# Fitting a minibinder to a helix-turn-helix regulator

How can a small protein cover a patch of greasy side chains while accommodating the charged residues beside it? That is the problem posed by this site, formed from helices, strands and loops of a helix-turn-helix transcriptional regulator from Pseudomonadota.

Target sequence: MSDQTEIHDDDKRVRELADRLGFITENDFQLLADATPLTVREWRKRGSGPKYVRLGKRYFYPMTAVREFMESIVHERQANFRGAALL

Starting binder, 91 residues: NYVSPEKRARVAPLDDEMAKGLDKLAAANGETTNGLLVALTFAQAYIARGGDPQIPKDAREFLSIIKPDKKSKKYIERIYQTFLRIVKVLQ

Structure prediction before any mutation:
């Protein structure tokens, strides 16, 4: 996988600013959640992912919303793992 | 571990007052819900960093870079001004 960074210099600056301003970019959220773009799109469509905003044609996720979403996933996986271990 | 209402209330006083303020600002200024959420997120970053004056500069640059076209310039400036009003109300 290669990133054509020279074409995306604005994307790198946007990501840096988003981080300081309390947002996670779409690409960073996909990496953090280990999710494909299609999966994240379905979460937005169904309202089952973190709260988000759309600015222009880009999506941004407030860090607090992402944290709450990830915490709910972690608790659910830990509970399921403990149940399986007791079998 | 249960997330108690008191833990949500630790954040809620800001959220409740901002929600009321955002509804009023949206009605008064024709703001979209997305624009108001952006302004709220900027304000929380500003407060979380102790009122760091770099945050307003960063917010302005961010909005300038991501604007989709020139016709959106007034909309984006309105988001920035809404952010400043929220900060003033919370101080």
């Amino acid at each position: 996988m290669s990133d054509q960074t020279e074409i995306h210099d604005d994307d790198k600056r946007v990501r840096e600013l988003a981080d300081r301003l309390g947002f996670i970019t779409e690409n960073d959220f996909q990496l953090l959640a280990d999710a494909t773009p299609l999966t994240v799109r379905e979460w937005r469509k169904r309202g089952s992912g973190p709260k988000y905003v759309r600015l222009g044609k880009r999506y941004f996720y407030p860090m607090t919303a992402v944290r709450e979403f990830m915490e709910s996933i972690v608790h659910e996986r830990q509970a399921n793992f403990r149940g399986a271990a007791l079998l | 571990n249960y997330v108690s209402p008191e833990k949500r209330a630790r954040v809620a006083p800001l959220d409740d007052e901002m929600a009321k303020g955002l509804d009023k600002l949206a009605a008064a200024n024709g703001e979209t819900t997305n624009g108001l959420l952006v302004a709220l997120t900027f304000a929380q970053a500003y407060i979380a960093r102790g009122g760091d004056p770099q945050i307003p500069k960063d917010a302005r640059e961010f909005l300038s870079i991501i604007k989709p076209d020139k016709k959106s310039k007034k909309y984006i400036e309105r988001i920035y001004q809404t952010f400043l009003r929220i900060v003033k109300v919370l101080q």

All structures and outcomes here are computed rather than measured, with a model's score for the interface judging each swap. Every mutant is made from the running best, initially the starting binder. Residues belong to the binder unless identified as the target's.

## 1. Phe62→Met

Problem: What happens when Phe62→Met replaces a ring in helix 3 with a flexible chain?

Solution: Computed binding is about unchanged, and the swap is not kept. Phe62 rests against target Leu17, Ala18, Leu21, Leu55 and Phe60. Methionine reaches all but target Leu55, while binder Ile55 and Ala59 settle against target Leu21, and Glu61 against target Arg13. A different nonpolar side chain seems acceptable, perhaps because its neighbours compensate.

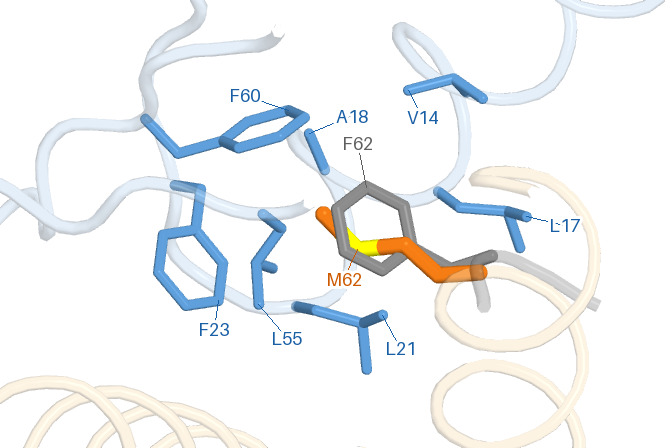
Phe62→Met, with the old side chain gray, the new one orange, and target residues including Leu17, Leu21 and Phe60 blue. Throughout, dashed lines are the polar contacts of just the one model drawn; only those that persist from model to model count as bonds in the text.

## 2. Ile76→Thr

Problem: Does Ile76→Thr, which puts a smaller, more polar residue in helix 4, matter?

Solution: Computed binding goes down sharply, so isoleucine stays. Ile76 has no consistent contact with the target, yet the mutant cannot be placed reliably. Contacts do not explain this; the isoleucine may support the binder's own fold.

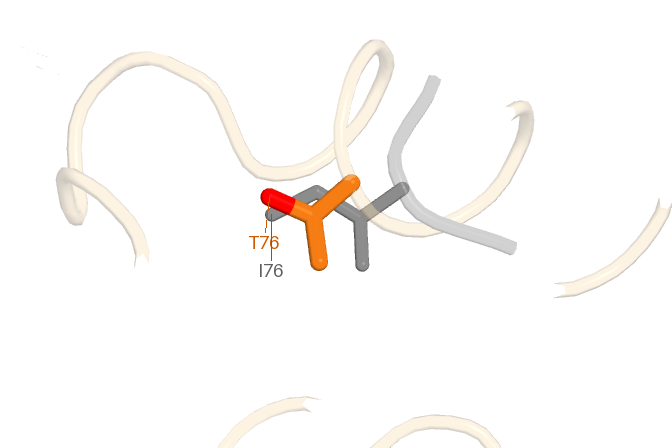
Ile76→Thr, with no target residue near enough to draw.

## 3. Leu37→Tyr and Phe42→His

Problem: How does helix 2 take Leu37→Tyr together with Phe42→His?

Solution: The mutant is far inferior by the score and is dropped. Leu37 originally meets target Val53, and Phe42 covers target Leu21 and Phe23; afterwards, no trustworthy arrangement emerges. Both swaps bring polar atoms to nonpolar surfaces, and this mutant alone cannot separate their effects.

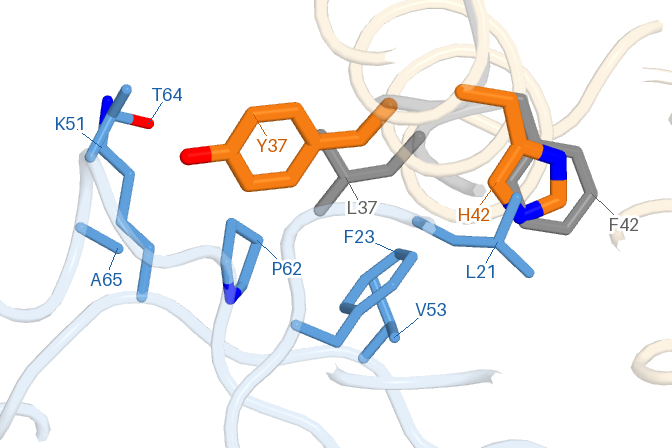
Leu37→Tyr and Phe42→His, with target residues including Leu21, Phe23 and Val53.

## 4. Leu37→Tyr and Phe62→Met

Problem: What if Leu37→Tyr is paired with Phe62→Met instead?

Solution: Computed binding stays about level, and the running best stands. Tyr37 retains target Val53 and adds target Lys51 and Pro62. Met62 again gives up target Leu55, while binder Ile55 gains target Leu21. Since tyrosine is tolerated here, histidine becomes the likelier cause of the previous loss.

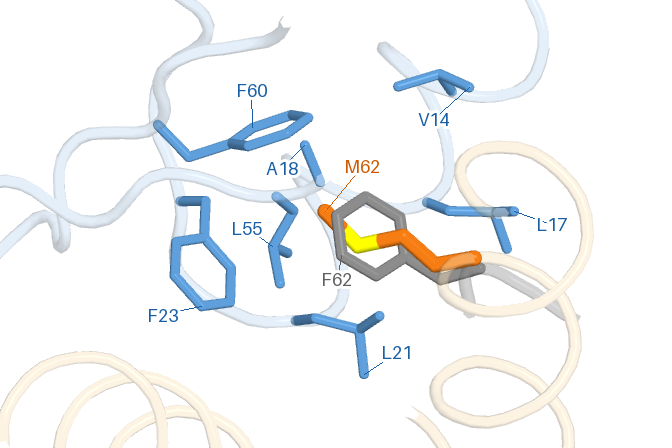
Phe62→Met among target residues including Leu17, Leu21, Leu55 and Phe60.

## 5. Ile55→Arg and Phe62→Trp

Problem: Ile55→Arg and Phe62→Trp add charge and bulk to helix 3. What follows?

Solution: Computed binding goes down steeply, and neither swap survives. Binder Ile55 only grazes target Arg20 and Leu21, whereas Phe62 sits between the target's helix and strands. The mutant has no dependable placement. Tryptophan may be too large, or arginine may be repelled by target Arg20.

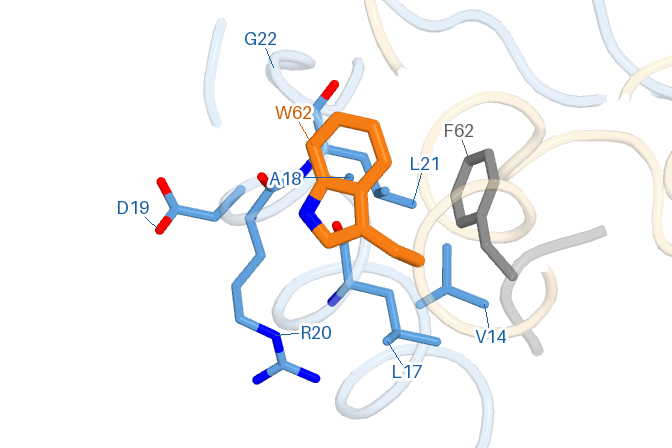
Phe62→Trp, with target residues including Leu17, Ala18, Arg20 and Leu21.

## 6. Phe62→Asp

Problem: What does Phe62→Asp, introducing a short acidic side chain, do?

Solution: By the score it is far inferior, so phenylalanine remains. The binder's position on the target becomes uncertain. Aspartate probably leaves the ring's space underfilled and pays heavily for shedding water among the target's leucines, which cannot balance its charge.

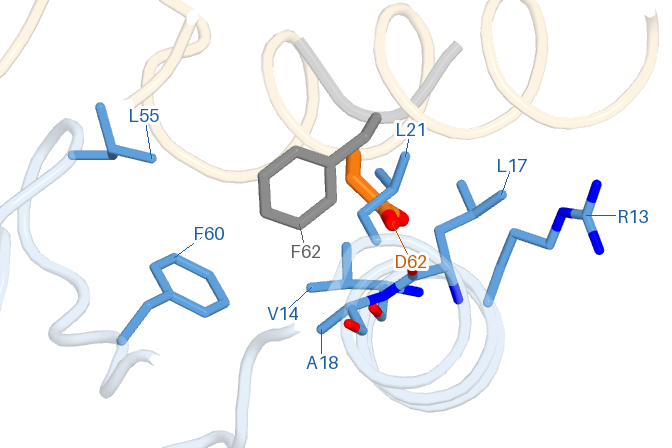
Phe62→Asp, with target residues including Leu17, Leu21, Leu55 and Phe60.

## 7. Phe42→Arg and Asp58→Ser

Problem: How do Phe42→Arg in helix 2 and Asp58→Ser in helix 3 fare together?

Solution: Computed binding goes far down, and the pair is discarded. No convincing complex is predicted. Asp58 lies against target Leu17 and Leu21 and forms a salt bridge with target Arg20, which serine cannot do. Arginine brings charge where Phe42 meets target Leu21 and Phe23. Either change could be costly.

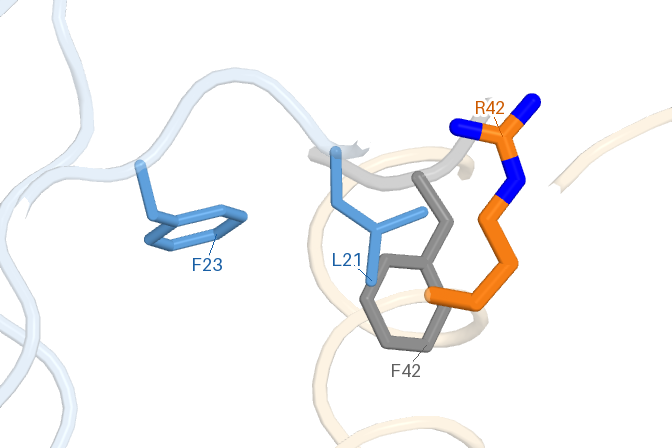
Phe42→Arg beside target Leu21 and Phe23.

## 8. Lys67→Tyr

Problem: What comes of Lys67→Tyr, in the loop after helix 3?

Solution: This mutant is superior by the score and becomes the running best. Lysine has no lasting target contact, but tyrosine lies against target Leu55 and Gly56 and hydrogen-bonds to that glycine's backbone. The gain plausibly comes from extending the interface with a side chain that offers both a flat ring and a polar tip.

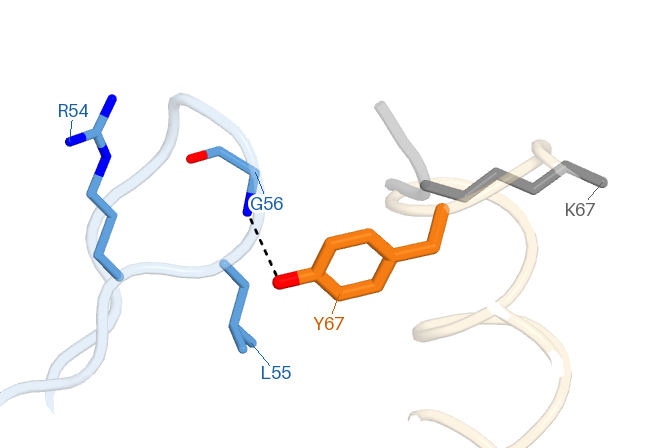
Lys67→Tyr beside target Arg54, Leu55 and Gly56.

## 9. Asn1→Gln and Arg49→Asn

Problem: Do Asn1→Gln at the amino terminus and Arg49→Asn in helix 2 make a difference?

Solution: Computed binding hardly moves, and neither is adopted. Position 1 has no stable target partner before or after. Arg49 has none either, and Asn49 merely brushes target Arg20, so the interface changes little.

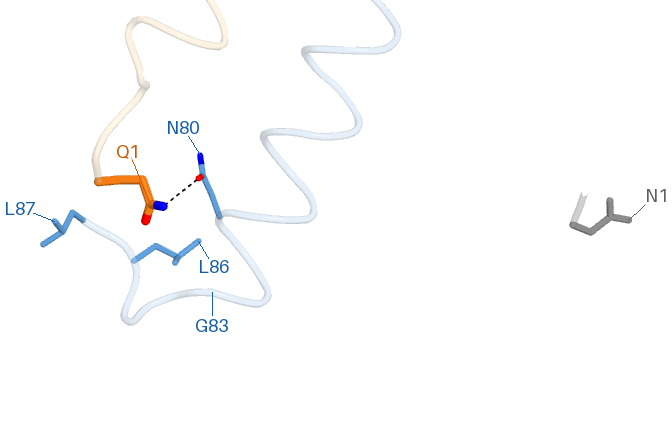
Asn1→Gln, with the old binder overlaid on the new pose near target Asn80, Gly83, Leu86 and Leu87.

## 10. Phe62→Tyr

Problem: Phe62→Tyr adds a hydroxyl to the ring. What is its effect?

Solution: Computed binding goes down greatly, and the swap is rejected. Tyrosine keeps most of the ring's partners, trading target Val14 for target Phe23, and binder Ile55 gains target Leu21. The likely cost is burying a hydroxyl among nonpolar groups. That reading fits the tolerance of methionine and the loss with aspartate, while tryptophan also carries a polar group.

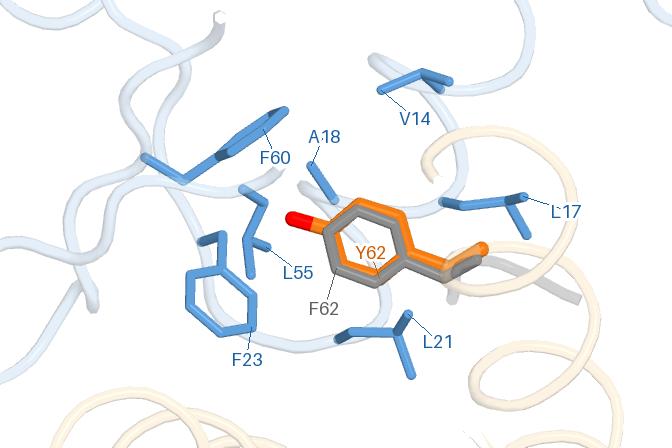
Phe62→Tyr among target residues including Val14, Leu21, Phe23 and Phe60.

## 11. Asn34→Asp and Gly51→Asn

Problem: Where do Asn34→Asp in helix 2 and Gly51→Asn in the following loop lead?

Solution: Computed binding goes up, and both swaps enter the running best. Residue 34 touches target Val53 in either form, and residue 51 makes no regular target contact. The contacts leave the gain unexplained, and neither swap can be credited alone.

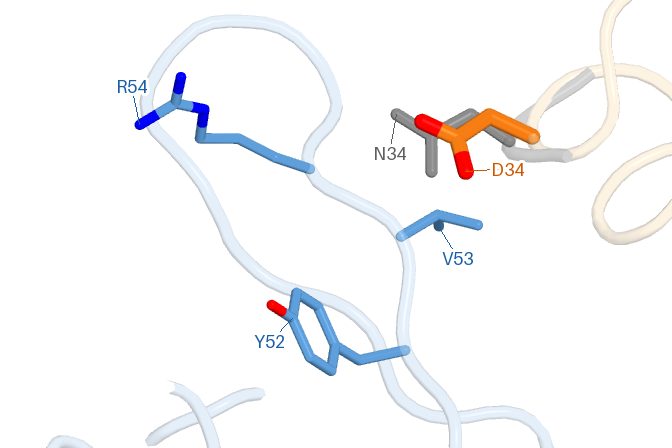
Asn34→Asp beside target Tyr52, Val53 and Arg54.

## 12. Asn1→Gln and Ile65→Leu

Problem: What if Asn1→Gln accompanies Ile65→Leu in helix 3?

Solution: The mutant is roughly equal by the score and is set aside. Leucine meets target Asp10, Arg13 and Val14 just as isoleucine does, Glu61 adds packing against target Arg13, and residue 1 stays uninvolved. Either branching pattern appears to fit in this setting.

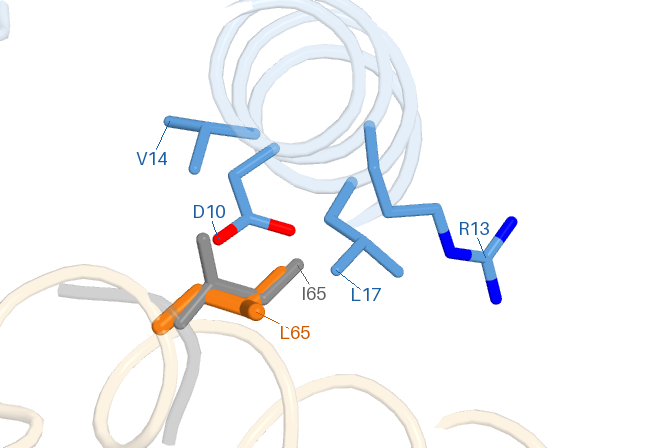
Ile65→Leu with target Asp10, Arg13, Val14 and Leu17.

## 13. Glu61→Tyr and Tyr67→Gln

Problem: How does the binder respond to Glu61→Tyr in helix 3 plus Tyr67→Gln in the loop?

Solution: It is inferior by the score, so the running best holds. Tyr61 keeps target Leu17 but forfeits the salt bridge to target Arg13. Gln67 keeps target Leu55 but loses target Gly56, hydrogen bond included. Asp58, Phe62 and Ile65 also shed contacts, although Leu37 gains target Lys51. Both lost polar links may contribute.

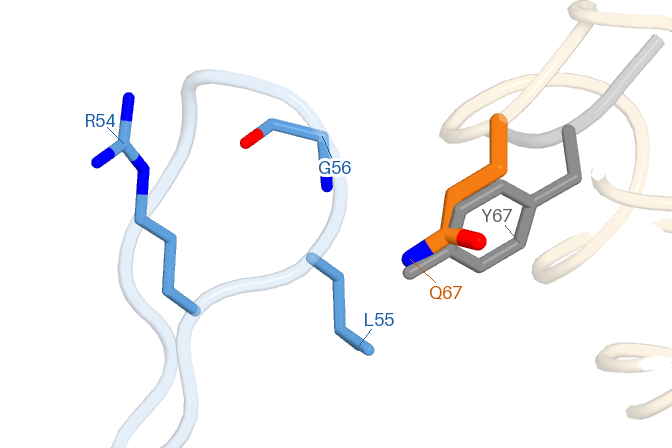
Tyr67→Gln beside target Arg54, Leu55 and Gly56.

## 14. Gly21→Val and Arg49→Asn

Problem: What results from combining Gly21→Val in helix 1 with Arg49→Asn?

Solution: Computed binding goes up, making this the running best. Binder position 21 has no persistent target contact, and position 49 only skims target Arg20, before and after, so contacts offer no explanation. Arg49→Asn made little apparent difference in mutant 9, hinting that valine helps, perhaps through internal packing, but it is never tested alone.

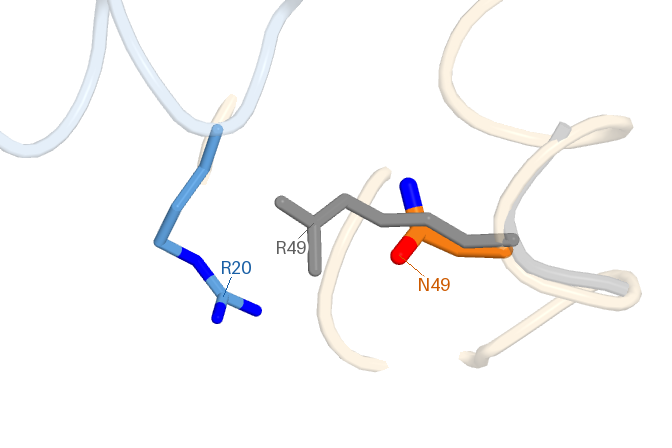
Arg49→Asn near target Arg20.

## 15. Glu31→Gly and Ile65→Leu

Problem: What about Glu31→Gly, in the loop before helix 2, together with Ile65→Leu?

Solution: The pair is inferior by the score and is not kept. The binder shifts: Leu65 retains target Arg13 and Val14 but loses target Asp10, while Asp34 gains a hydrogen bond to the backbone of target Arg54. Neither version of residue 31 engages the target steadily. Since leucine is tolerated in mutant 12, a loop loosened by glycine is one possible cause.

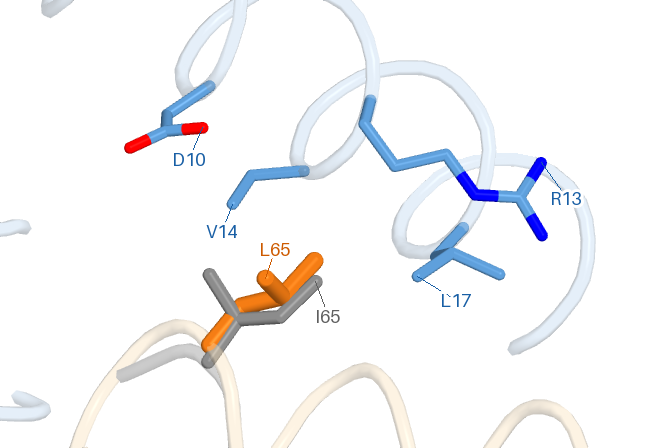
Ile65→Leu near target Asp10, Arg13, Val14 and Leu17.

## 16. Pro56→Ala

Problem: Alanine generally suits helices. How does Pro56→Ala fare in helix 3?

Solution: Computed binding goes down, and proline stays. Neither residue holds a contact with the target, but Phe62 loses touch with target Val14. Proline's restricted backbone may help position this helix, which would make its contribution indirect.

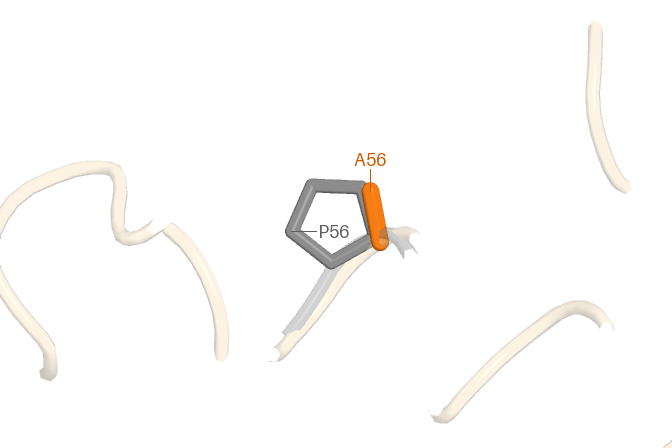
Pro56→Ala, with no target residue close enough to show.

## 17. Gln44→Arg

Problem: What does the longer, charged side chain of Gln44→Arg do in helix 2?

Solution: Computed binding remains much the same, so glutamine is retained. Gln44 scarcely reaches target Thr64, whereas arginine leans on it and forms a hydrogen bond. Meanwhile Phe62 loses target Val14. These changes may cancel, or the new bond may offer little over bonding to water.

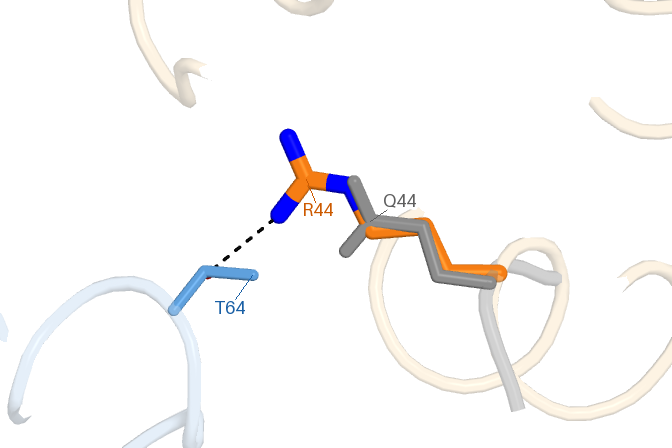
Gln44→Arg beside target Thr64.

## 18. Ile66→Val

Problem: Ile66→Val trims a carbon from a helix 3 side chain. Does it matter?

Solution: The mutant about ties by the score and is not carried forward. Valine still meets target Leu55 and Phe60, although Phe62 loses target Val14 and Ile65 loses target Asp10 and Arg13. The smaller branched residue apparently covers enough of this nonpolar surface.

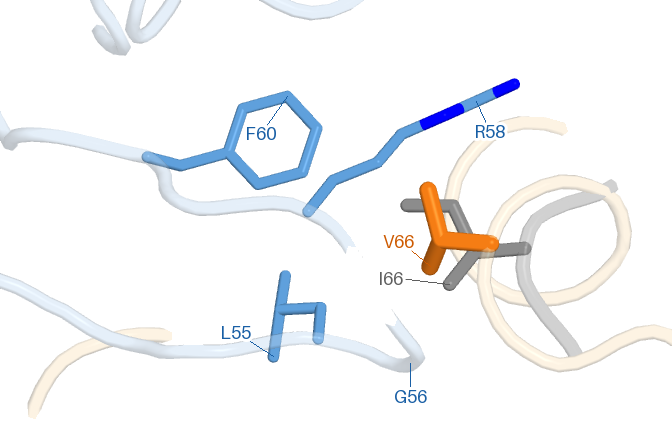
Ile66→Val with target Leu55, Gly56, Arg58 and Phe60.

## What this target wants

The overall best is mutant 14, carrying Gly21→Val, Asn34→Asp, Arg49→Asn, Gly51→Asn and Lys67→Tyr. It is far superior to the start by the score, and its interface is predicted with confidence.

Final sequence: NYVSPEKRARVAPLDDEMAKVLDKLAAANGETTDGLLVALTFAQAYIANGNDPQIPKDAREFLSIIYPDKKSKKYIERIYQTFLRIVKVLQ

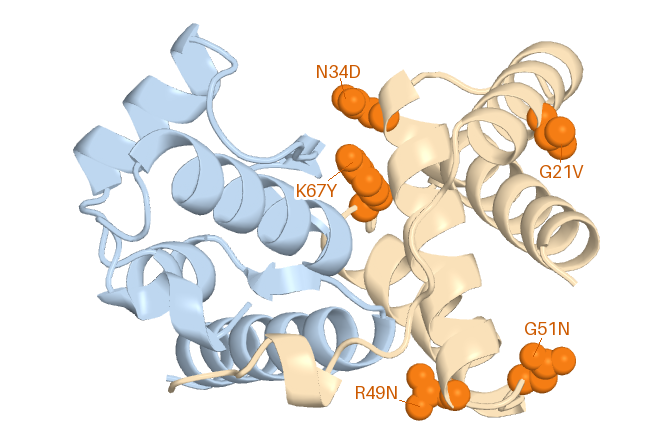
The final complex, with the target pale blue, the binder pale orange, and side chains that differ from the start as orange spheres.

The predictions favor a nonpolar face built from helices 2 and 3. Leu37, Val38, Thr41, Phe42 and Ala45 together cover target Leu21, Phe23, Val53, Leu55 and Pro62. Phe62 spans the target's helix and strands, with methionine an acceptable substitute. Branched nonpolar residues suit positions 65 and 66.

Around that face, they favor tyrosine at 67, reaching the backbone of target Gly56, the only gain traced to a single swap. Acidic residues at 58 and 61, paired with target Arg20 and Arg13 respectively, look worth keeping, though neither is changed alone.

The predictions argue against polar or charged groups at 62, and probably at 42. They also favor preserving Pro56 and Ile76, which seem to support the interface without being part of it.